Stepwise changes to a minibinder against an AbiEii/AbiGii family protein

The target is a nucleotidyl transferase AbiEii/AbiGii toxin family protein from Gemmatimonadota.

Target sequence: MTEPSLLELFVRPIATTEIPYFVTGGVATIVYGEPRFTRDIDLVLAVQPVDAVRFLALWPPAEFAVPPPEAFEAETARARHGHFNLIHMETGLVADCYVAGDDPLHAWAFEHVRSFQVGDIGVRVAPVEYVIVRKLSYFTQSGSTRHLEDIARMCRVQGDRIDAASIERWAVELDVLPAWRRARNLDPDSL

Starting binder: MSEIQAWREYLSRIKSYPNISLDAVRRIKDIFENLFRRYPDNEEARELFRELEEFVEYYEEIHRR

Predicted starting complex, target first:
């Protein structure tokens, strides 16, 4: 028995629309760094309350648990921190969906989205710099060193392809520059 | 329809889904936990979360082998 992939369940349906999106978080970390198991996919979506009907219709109610339209409308109306989940009920696989809102880091990421082909699915992925900057914020908030390790691995794998100047500018803007300096000095293989 | 009533209908539908996985049920509990925090003084929301907790306990029990 083959479990359906996160990309088949959550990216392919969105890709049938013109709704802007990108993958971030753990799946994007795998793309730019080193393989790891994940049961969640993190998506940033440029959705508005008016999109409730067309977006939620992508997910058959016999297979998926999705927010009620009223909850979707409330979350997508938020300027910052709008969030909802899509759950494939049989497997427990989850999409963590973040509303783009008016967050300037989201706007920047949409302008620098990278396209990848994974099998027959075209996937839009956050720029690696966005993934790094978000993980700096998560480390600053939580103290979890996993985020620093992920950053260090992405820096090692990507090498000179990383735009460190953009990371530094965003790290200053978001008040996470000390976390970035710490991540740059971390050897992911020693810890 | 109010947001809380919409979530009550959501829970009713989840309880009726024949092949929901334990992992999905646990994730739904996390969603409702956050919902309850948004409405700290709303008794209807607290009652809805309590109903979910009972369902999760039941579902975990029937999946013990």
């Amino acid at each position: 028995m083959t479990e359906p992939s996160l990309l088949e369940l959550f990216v392919r349906p969105i890709a049938t629309t013109e709704i802007p999106y990108f993958v971030t978080g753990g799946v994007a970390t795998i793309v730019y760094g080193e393989p790891r198991f994940t049961r969640d996919i993190d998506l940033v979506l440029a959705v508005q309350p008016v999109d409730a009907v067309r977006f939620l219709a992508l997910w058959p109610p016999a297979e998926f648990a999705v927010p009620p339209p009223e909850a979707f409308e409330a979350e997508t109306a938020r300027a910052r921190h709008g969030h909802f989940n899509l759950i494939h009920m049989e497997t427990g696989l989850v999409a963590d969906c973040y509303v783009a809102g008016d967050d300037p880091l989201h706007a920047w990421a949409f302008e620098h989205v990278r396209s990848f082909q994974v099998g027959d699915i075209g996937v839009r992925v956050a720029p690696v710099e966005y993934v790094i900057v978000r993980k700096l914020s998560y480390f600053t908030q939580s103290g979890s060193t996993r985020h620093l390790e992920d950053i260090a691995r992405m820096c090692r794998v990507q090498g000179d392809r990383i735009d460190a100047a953009s990371i530094e500018r965003w790290a200053v803007e978001l008040d996470v520059l000390p976390a970035w300096r710490r991540a740059r000095n971390l050897d992911p293989d020693s810890l | 329809m109010s947001e809380i009533q919409a979530w009550r209908e959501y829970l009713s539908r989840i309880k009726s889904y024949p092949n929901i996985s334990l992992d999905a049920v646990r994730r739904i509990k996390d969603i409702f936990e956050n919902l309850f925090r948004r409405y700290p003084d709303n008794e209807e929301a607290r009652e809805l979360f309590r109903e979910l907790e009972e369902f999760v306990e039941y579902y975990e029990e029937i999946h013990r082998r």

All structures and binding outcomes here are computed predictions, with no measurements behind them.

The first step changes the binder with R13I and A24V. R13, in helix 1, grazes target P61 and V66, while A24, in helix 2, rests on target M89. Relative to the starting design, the pair makes a far poorer predicted binder. No reliable placement emerges, so contacts cannot explain the loss, though branched valine may crowd M89.

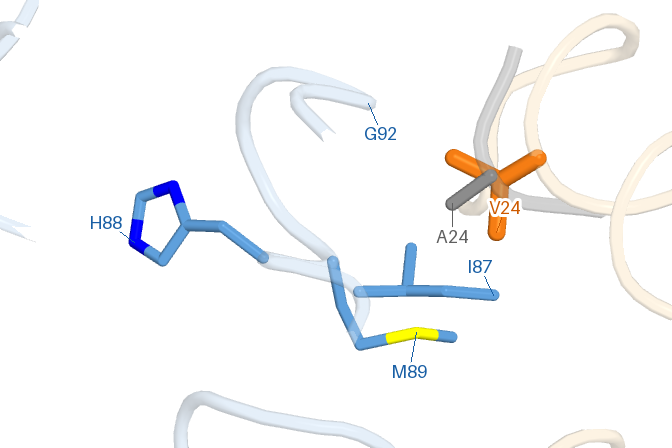
A24V beside target I87, H88, M89 and G92, with the old side chain gray, the new one orange and the target residues blue. Throughout, dashed lines are the polar contacts of just the one model drawn; only those that persist from model to model count as bonds in the text.

Next come S21V and R27W. The binder's loop residue S21 hydrogen-bonds to the backbone of target M89 and G92, and R27 forms a salt bridge with target D40 while lying against V94. This variant is predicted to be a much weaker binder. It has no dependable pose, perhaps because two polar anchors turn hydrophobic at once.

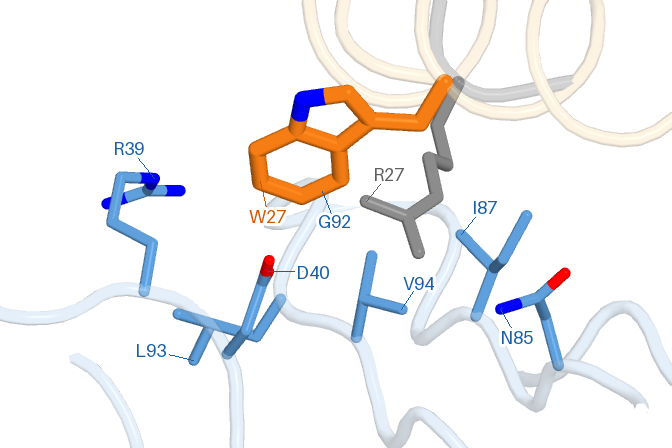
R27W laid onto the earlier pose, near target R39, D40 and V94.

I14M and I31F alter both helices. I14 brushes target A65 and M89, and I31 sits on the target's strand residues N85 and I87. Following these changes, the binder is expected to bind less tightly. M14 finds no steady partner and F31 keeps only N85, suggesting that the ring fits less well than isoleucine.

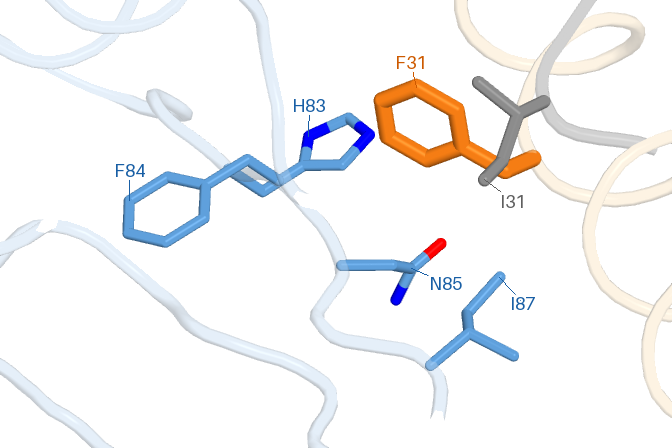
I31F with target H83, F84, N85 and I87.

E3R reverses a charge lying against target A71, while I31L reshapes the side chain over target N85 and I87. Together they make a far poorer predicted binder than the start. With no trustworthy pose, the effects of charge and shape cannot be separated.

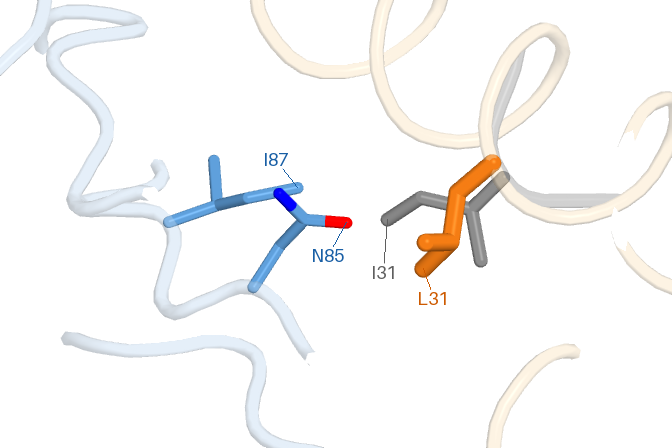
I31L laid onto the earlier pose, beside target N85 and I87.

D23A and R27N replace the binder's salt-bridge partners for target R39 and D40, respectively. The variant is predicted to be about as effective as the start, which stays in place. A23 skims target T91 and G92, while N27 hydrogen-bonds to the G92 backbone and still touches V94. The new bond may offset the lost bridges.

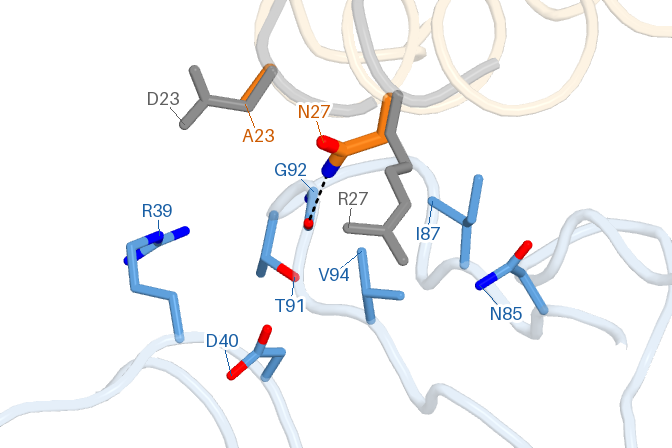
D23A and R27N among target R39, D40, G92 and V94.

Y10R and Y17K swap rings for positive charges. Y10 covers target A65, V66 and P68, and the binder's loop residue Y17 meets target A62 and M89. Afterward, the binder is expected to bind far less tightly. No convincing pose remains, plausibly because one or both rings provide important packing.

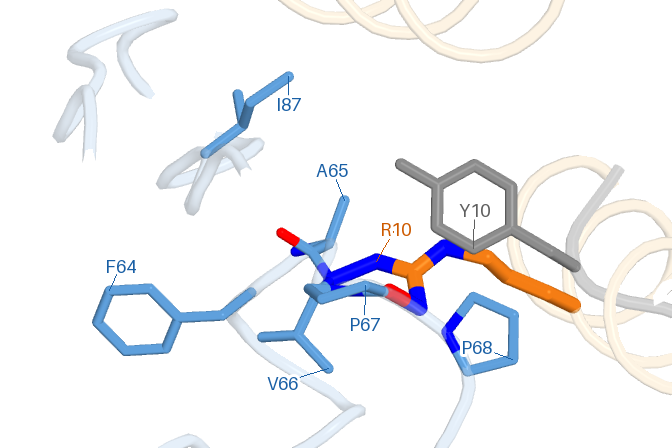
Y10R beside target A65, V66, P67 and P68.

S21A removes the hydroxyl beside the target's M89 to G92 loop, and I31V shortens the side chain on target N85 and I87. Relative to the start, they make a much poorer predicted binder. A21 loses the hydrogen bonds, and V31 touches target F84 and N85 but not I87. Either loss could be responsible.

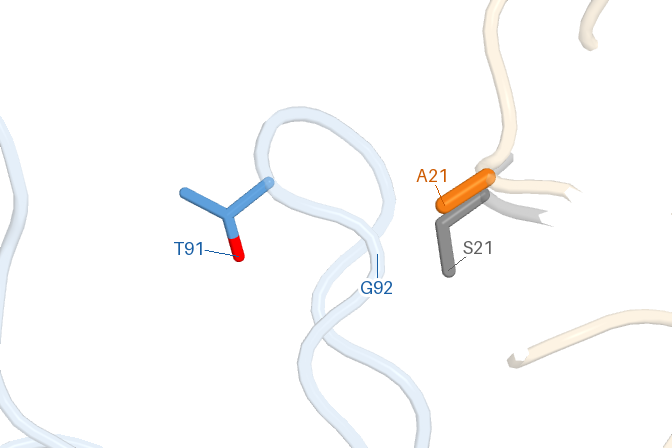
S21A near target T91 and G92, with the old binder laid onto the new pose.

S21A is now paired with D23R, which replaces the aspartate bridging to target R39. This variant is a stronger predicted binder and becomes the best design so far, carrying both changes forward. A21 keeps the backbone-to-backbone bond with target M89 and touches T91. R23 lies against target R39 despite their like charges, bridges to D40 and hydrogen-bonds to the G92 backbone. Arginine's reach probably helps, though neither change is tested alone.

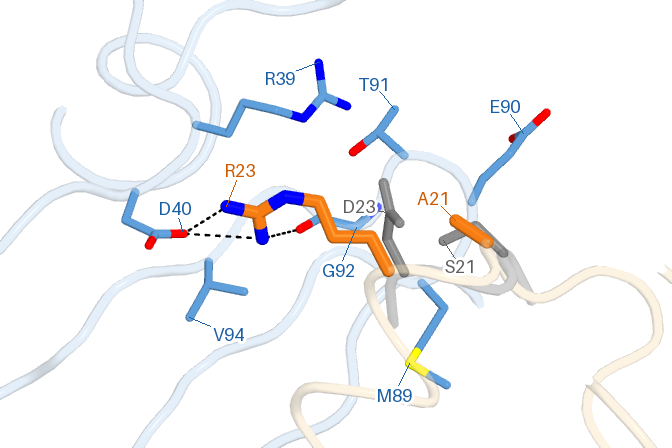
S21A and D23R with target R39, D40, M89, T91 and G92.

A21R and A24Q enlarge two alanines that both contact target M89. Following them, the binder is expected to bind about as tightly as the best design so far, and neither is kept. It adopts a different pose, with R21 bridging to target D40 and Q24 hydrogen-bonding to target N85 and D96, apparently an even trade.

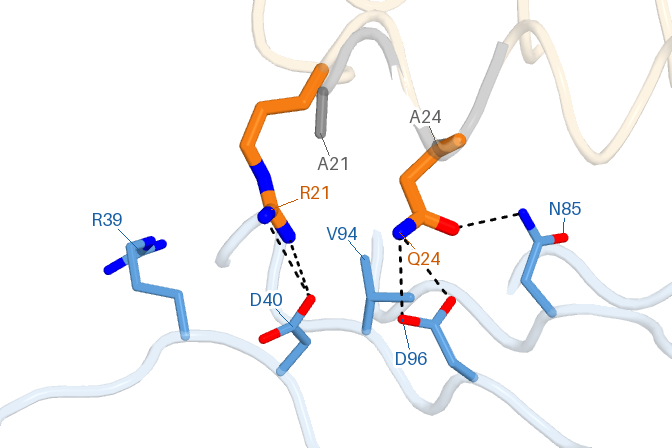
A21R and A24Q near target D40, N85 and D96, with the old binder laid onto the new pose.

The next step combines N19K, at a loop position just grazing target M89 and E90, with I31V, over target N85. They make a poorer predicted binder than the best design so far. The pose shifts, K19 has no lasting contact, and V31 moves to target H83. Binder W7 and Y10 both leave target P68, which may account for the decline.

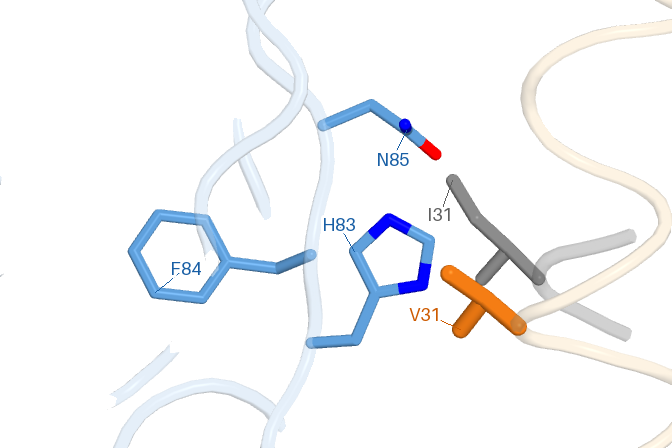
I31V near target H83, F84 and N85, with the old binder laid onto the new pose.

A24T and I28G fall in helix 2, where A24 touches target M89 and I28 touches both I87 and M89. The variant is predicted to be a far weaker binder and cannot be placed reliably. Glycine removes a hydrophobic side chain, and both new residues favor helices less, so packing and helix stability may suffer together.

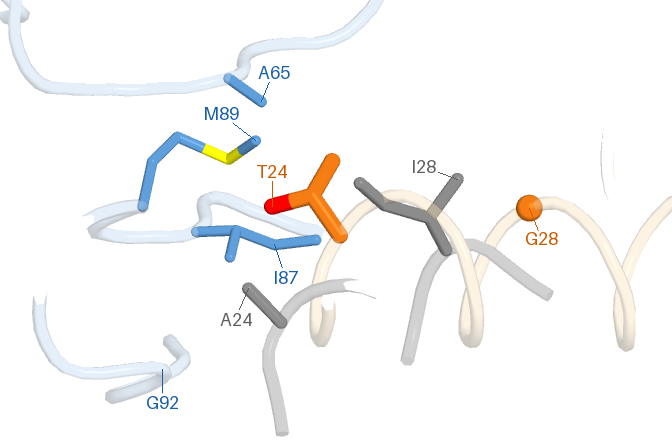
A24T and I28G laid onto the earlier pose, near target I87 and M89.

Y10I and Y17W revisit the tyrosines, the first now on target A65 and P68, the second on target A62, E63 and M89. With these changes, the binder is expected to hold less tightly. W17 spreads onto target P61 and F64, but I10 retains only P68. The broader contact at 17 seemingly cannot compensate for the missing ring at 10.

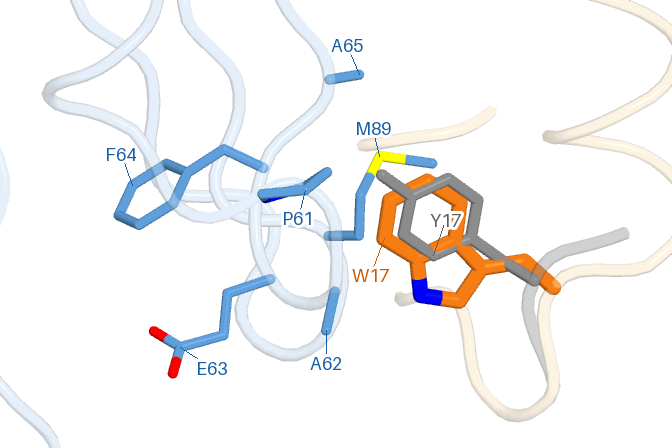
Y17W against target P61, A62, E63, F64 and M89.

A6G trims a methyl group lying on target P68 and E70, and N19G removes a side chain at the edge of target M89 and E90. They make a better predicted binder than the best design so far, and both are kept. The glycines hardly touch the target, but binder M1 and E3 gain target E70 and W7 regains P67, while binder I14, A24 and I28 ease off M89. Helix 1 may settle more favorably, though the credit cannot be divided.

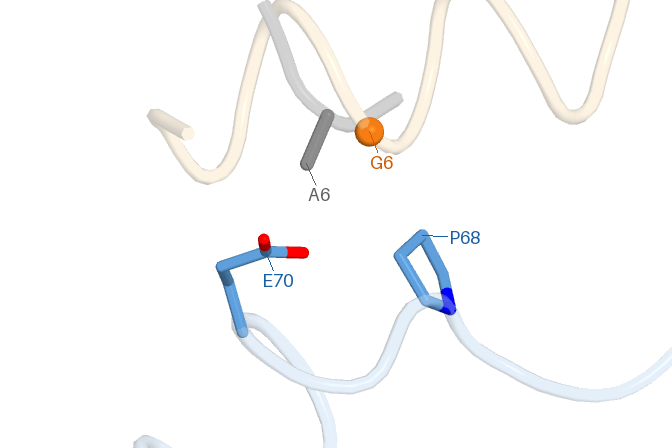
A6G beside target P68 and E70.

Y17E and A21I follow. Y17 hydrogen-bonds to the target's A62 backbone and leans on M89, while A21 pairs with the M89 backbone. This variant is a much weaker predicted binder. E17 still touches M89, but the pose shifts, I21 loses steady contact, and binder R23 loses its bridge to target D40. A bulky hydrophobic residue at 21 may unseat the loop.

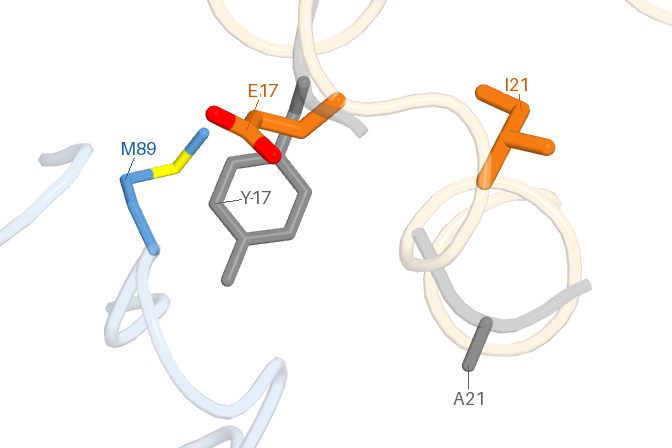
Y17E and A21I around target M89, with the old binder laid onto the new pose.

G19N restores asparagine where glycine grazes target E90, and A21L enlarges the alanine resting on target T91. Following this pair, the binder is expected to bind far less tightly. L21 keeps the backbone bond to target M89, yet binder R23 loses target D40 and I28 leaves target I87. Since earlier designs accommodate N19, leucine is the likelier cause, although losing glycine may contribute.

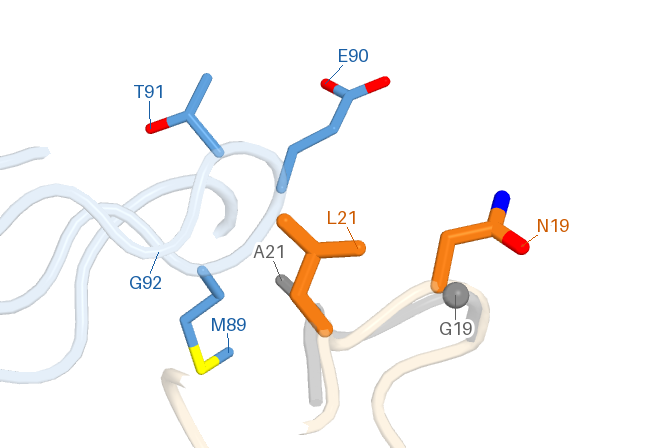
G19N and A21L along target M89, E90, T91 and G92.

Y17K and R27K replace the tyrosine at target A62 and M89 and the arginine now bridging to target D40 and D96. They make a predicted binder roughly equivalent to the best design so far, and are not retained. K17 reproduces the tyrosine's contacts, while K27 keeps the D96 bridge and lies along target N85, I87 and V94. That tolerance points to Y10R as the main problem in its earlier pairing with Y17K.

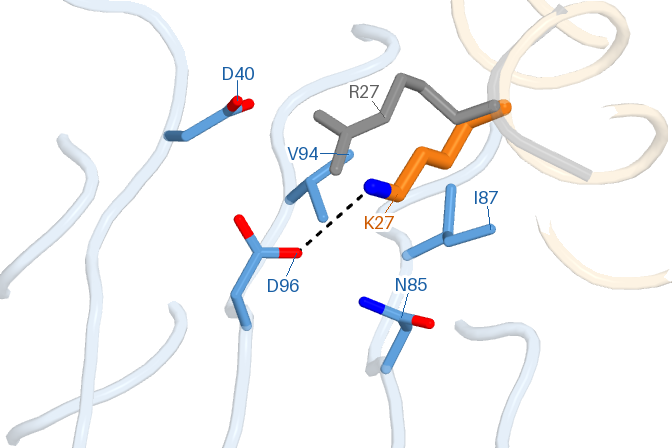
R27K among target D40, N85, I87, V94 and D96.

Y17L replaces the same tyrosine, and A24Q extends an alanine now only skimming target I87, M89 and G92. The variant is predicted to be a far weaker binder. L17 touches target I87 and M89, and Q24 hydrogen-bonds to target D40, N85 and D96, but the pose shifts and binder I20 and A21 both let go of M89. The new bonds apparently cannot repay the disruption of the loop.

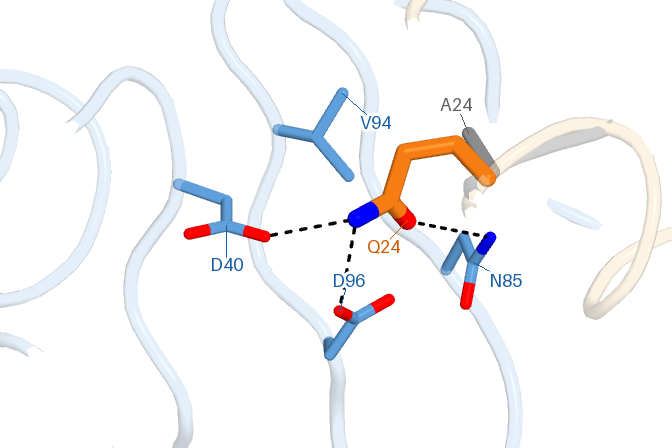
A24Q near target D40, N85, V94 and D96, with the old binder laid onto the new pose.

The best design overall carries A6G, N19G, S21A and D23R, and is predicted to bind far better than the start, in a confidently modelled complex.

Final binder: MSEIQGWREYLSRIKSYPGIALRAVRRIKDIFENLFRRYPDNEEARELFRELEEFVEYYEEIHRR

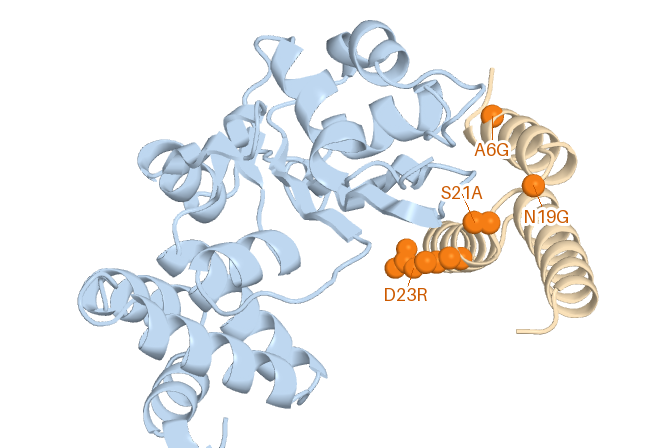
The whole final complex, with the target pale blue, the binder pale orange and the side chains that differ from the start as orange spheres.

Because the changes come in pairs, preferences at single positions remain inferences. In helix 1, the predictions favor aromatic W7 and Y10 over the target's A65 to P68 loop, with glycine at 6. In the binder's loop, they favor G19, hydrophobic I20 on target M89, and a small A21 whose backbone pairs with that methionine. Position 17 suits a long side chain with a hydrogen-bond donor for target A62, either tyrosine or lysine.

In helix 2, they favor positive charges at 23 and 27 facing target D40 and D96, alanine at 24, and isoleucines at 28 and 31 over target I87 and N85. Binder R38 bridges to target E75 but is never varied. The predictions argue against removing the ring at 10, placing larger hydrophobic residues at 21, using valine or threonine at 24 or glycine at 28, and replacing I31, even with a close relative.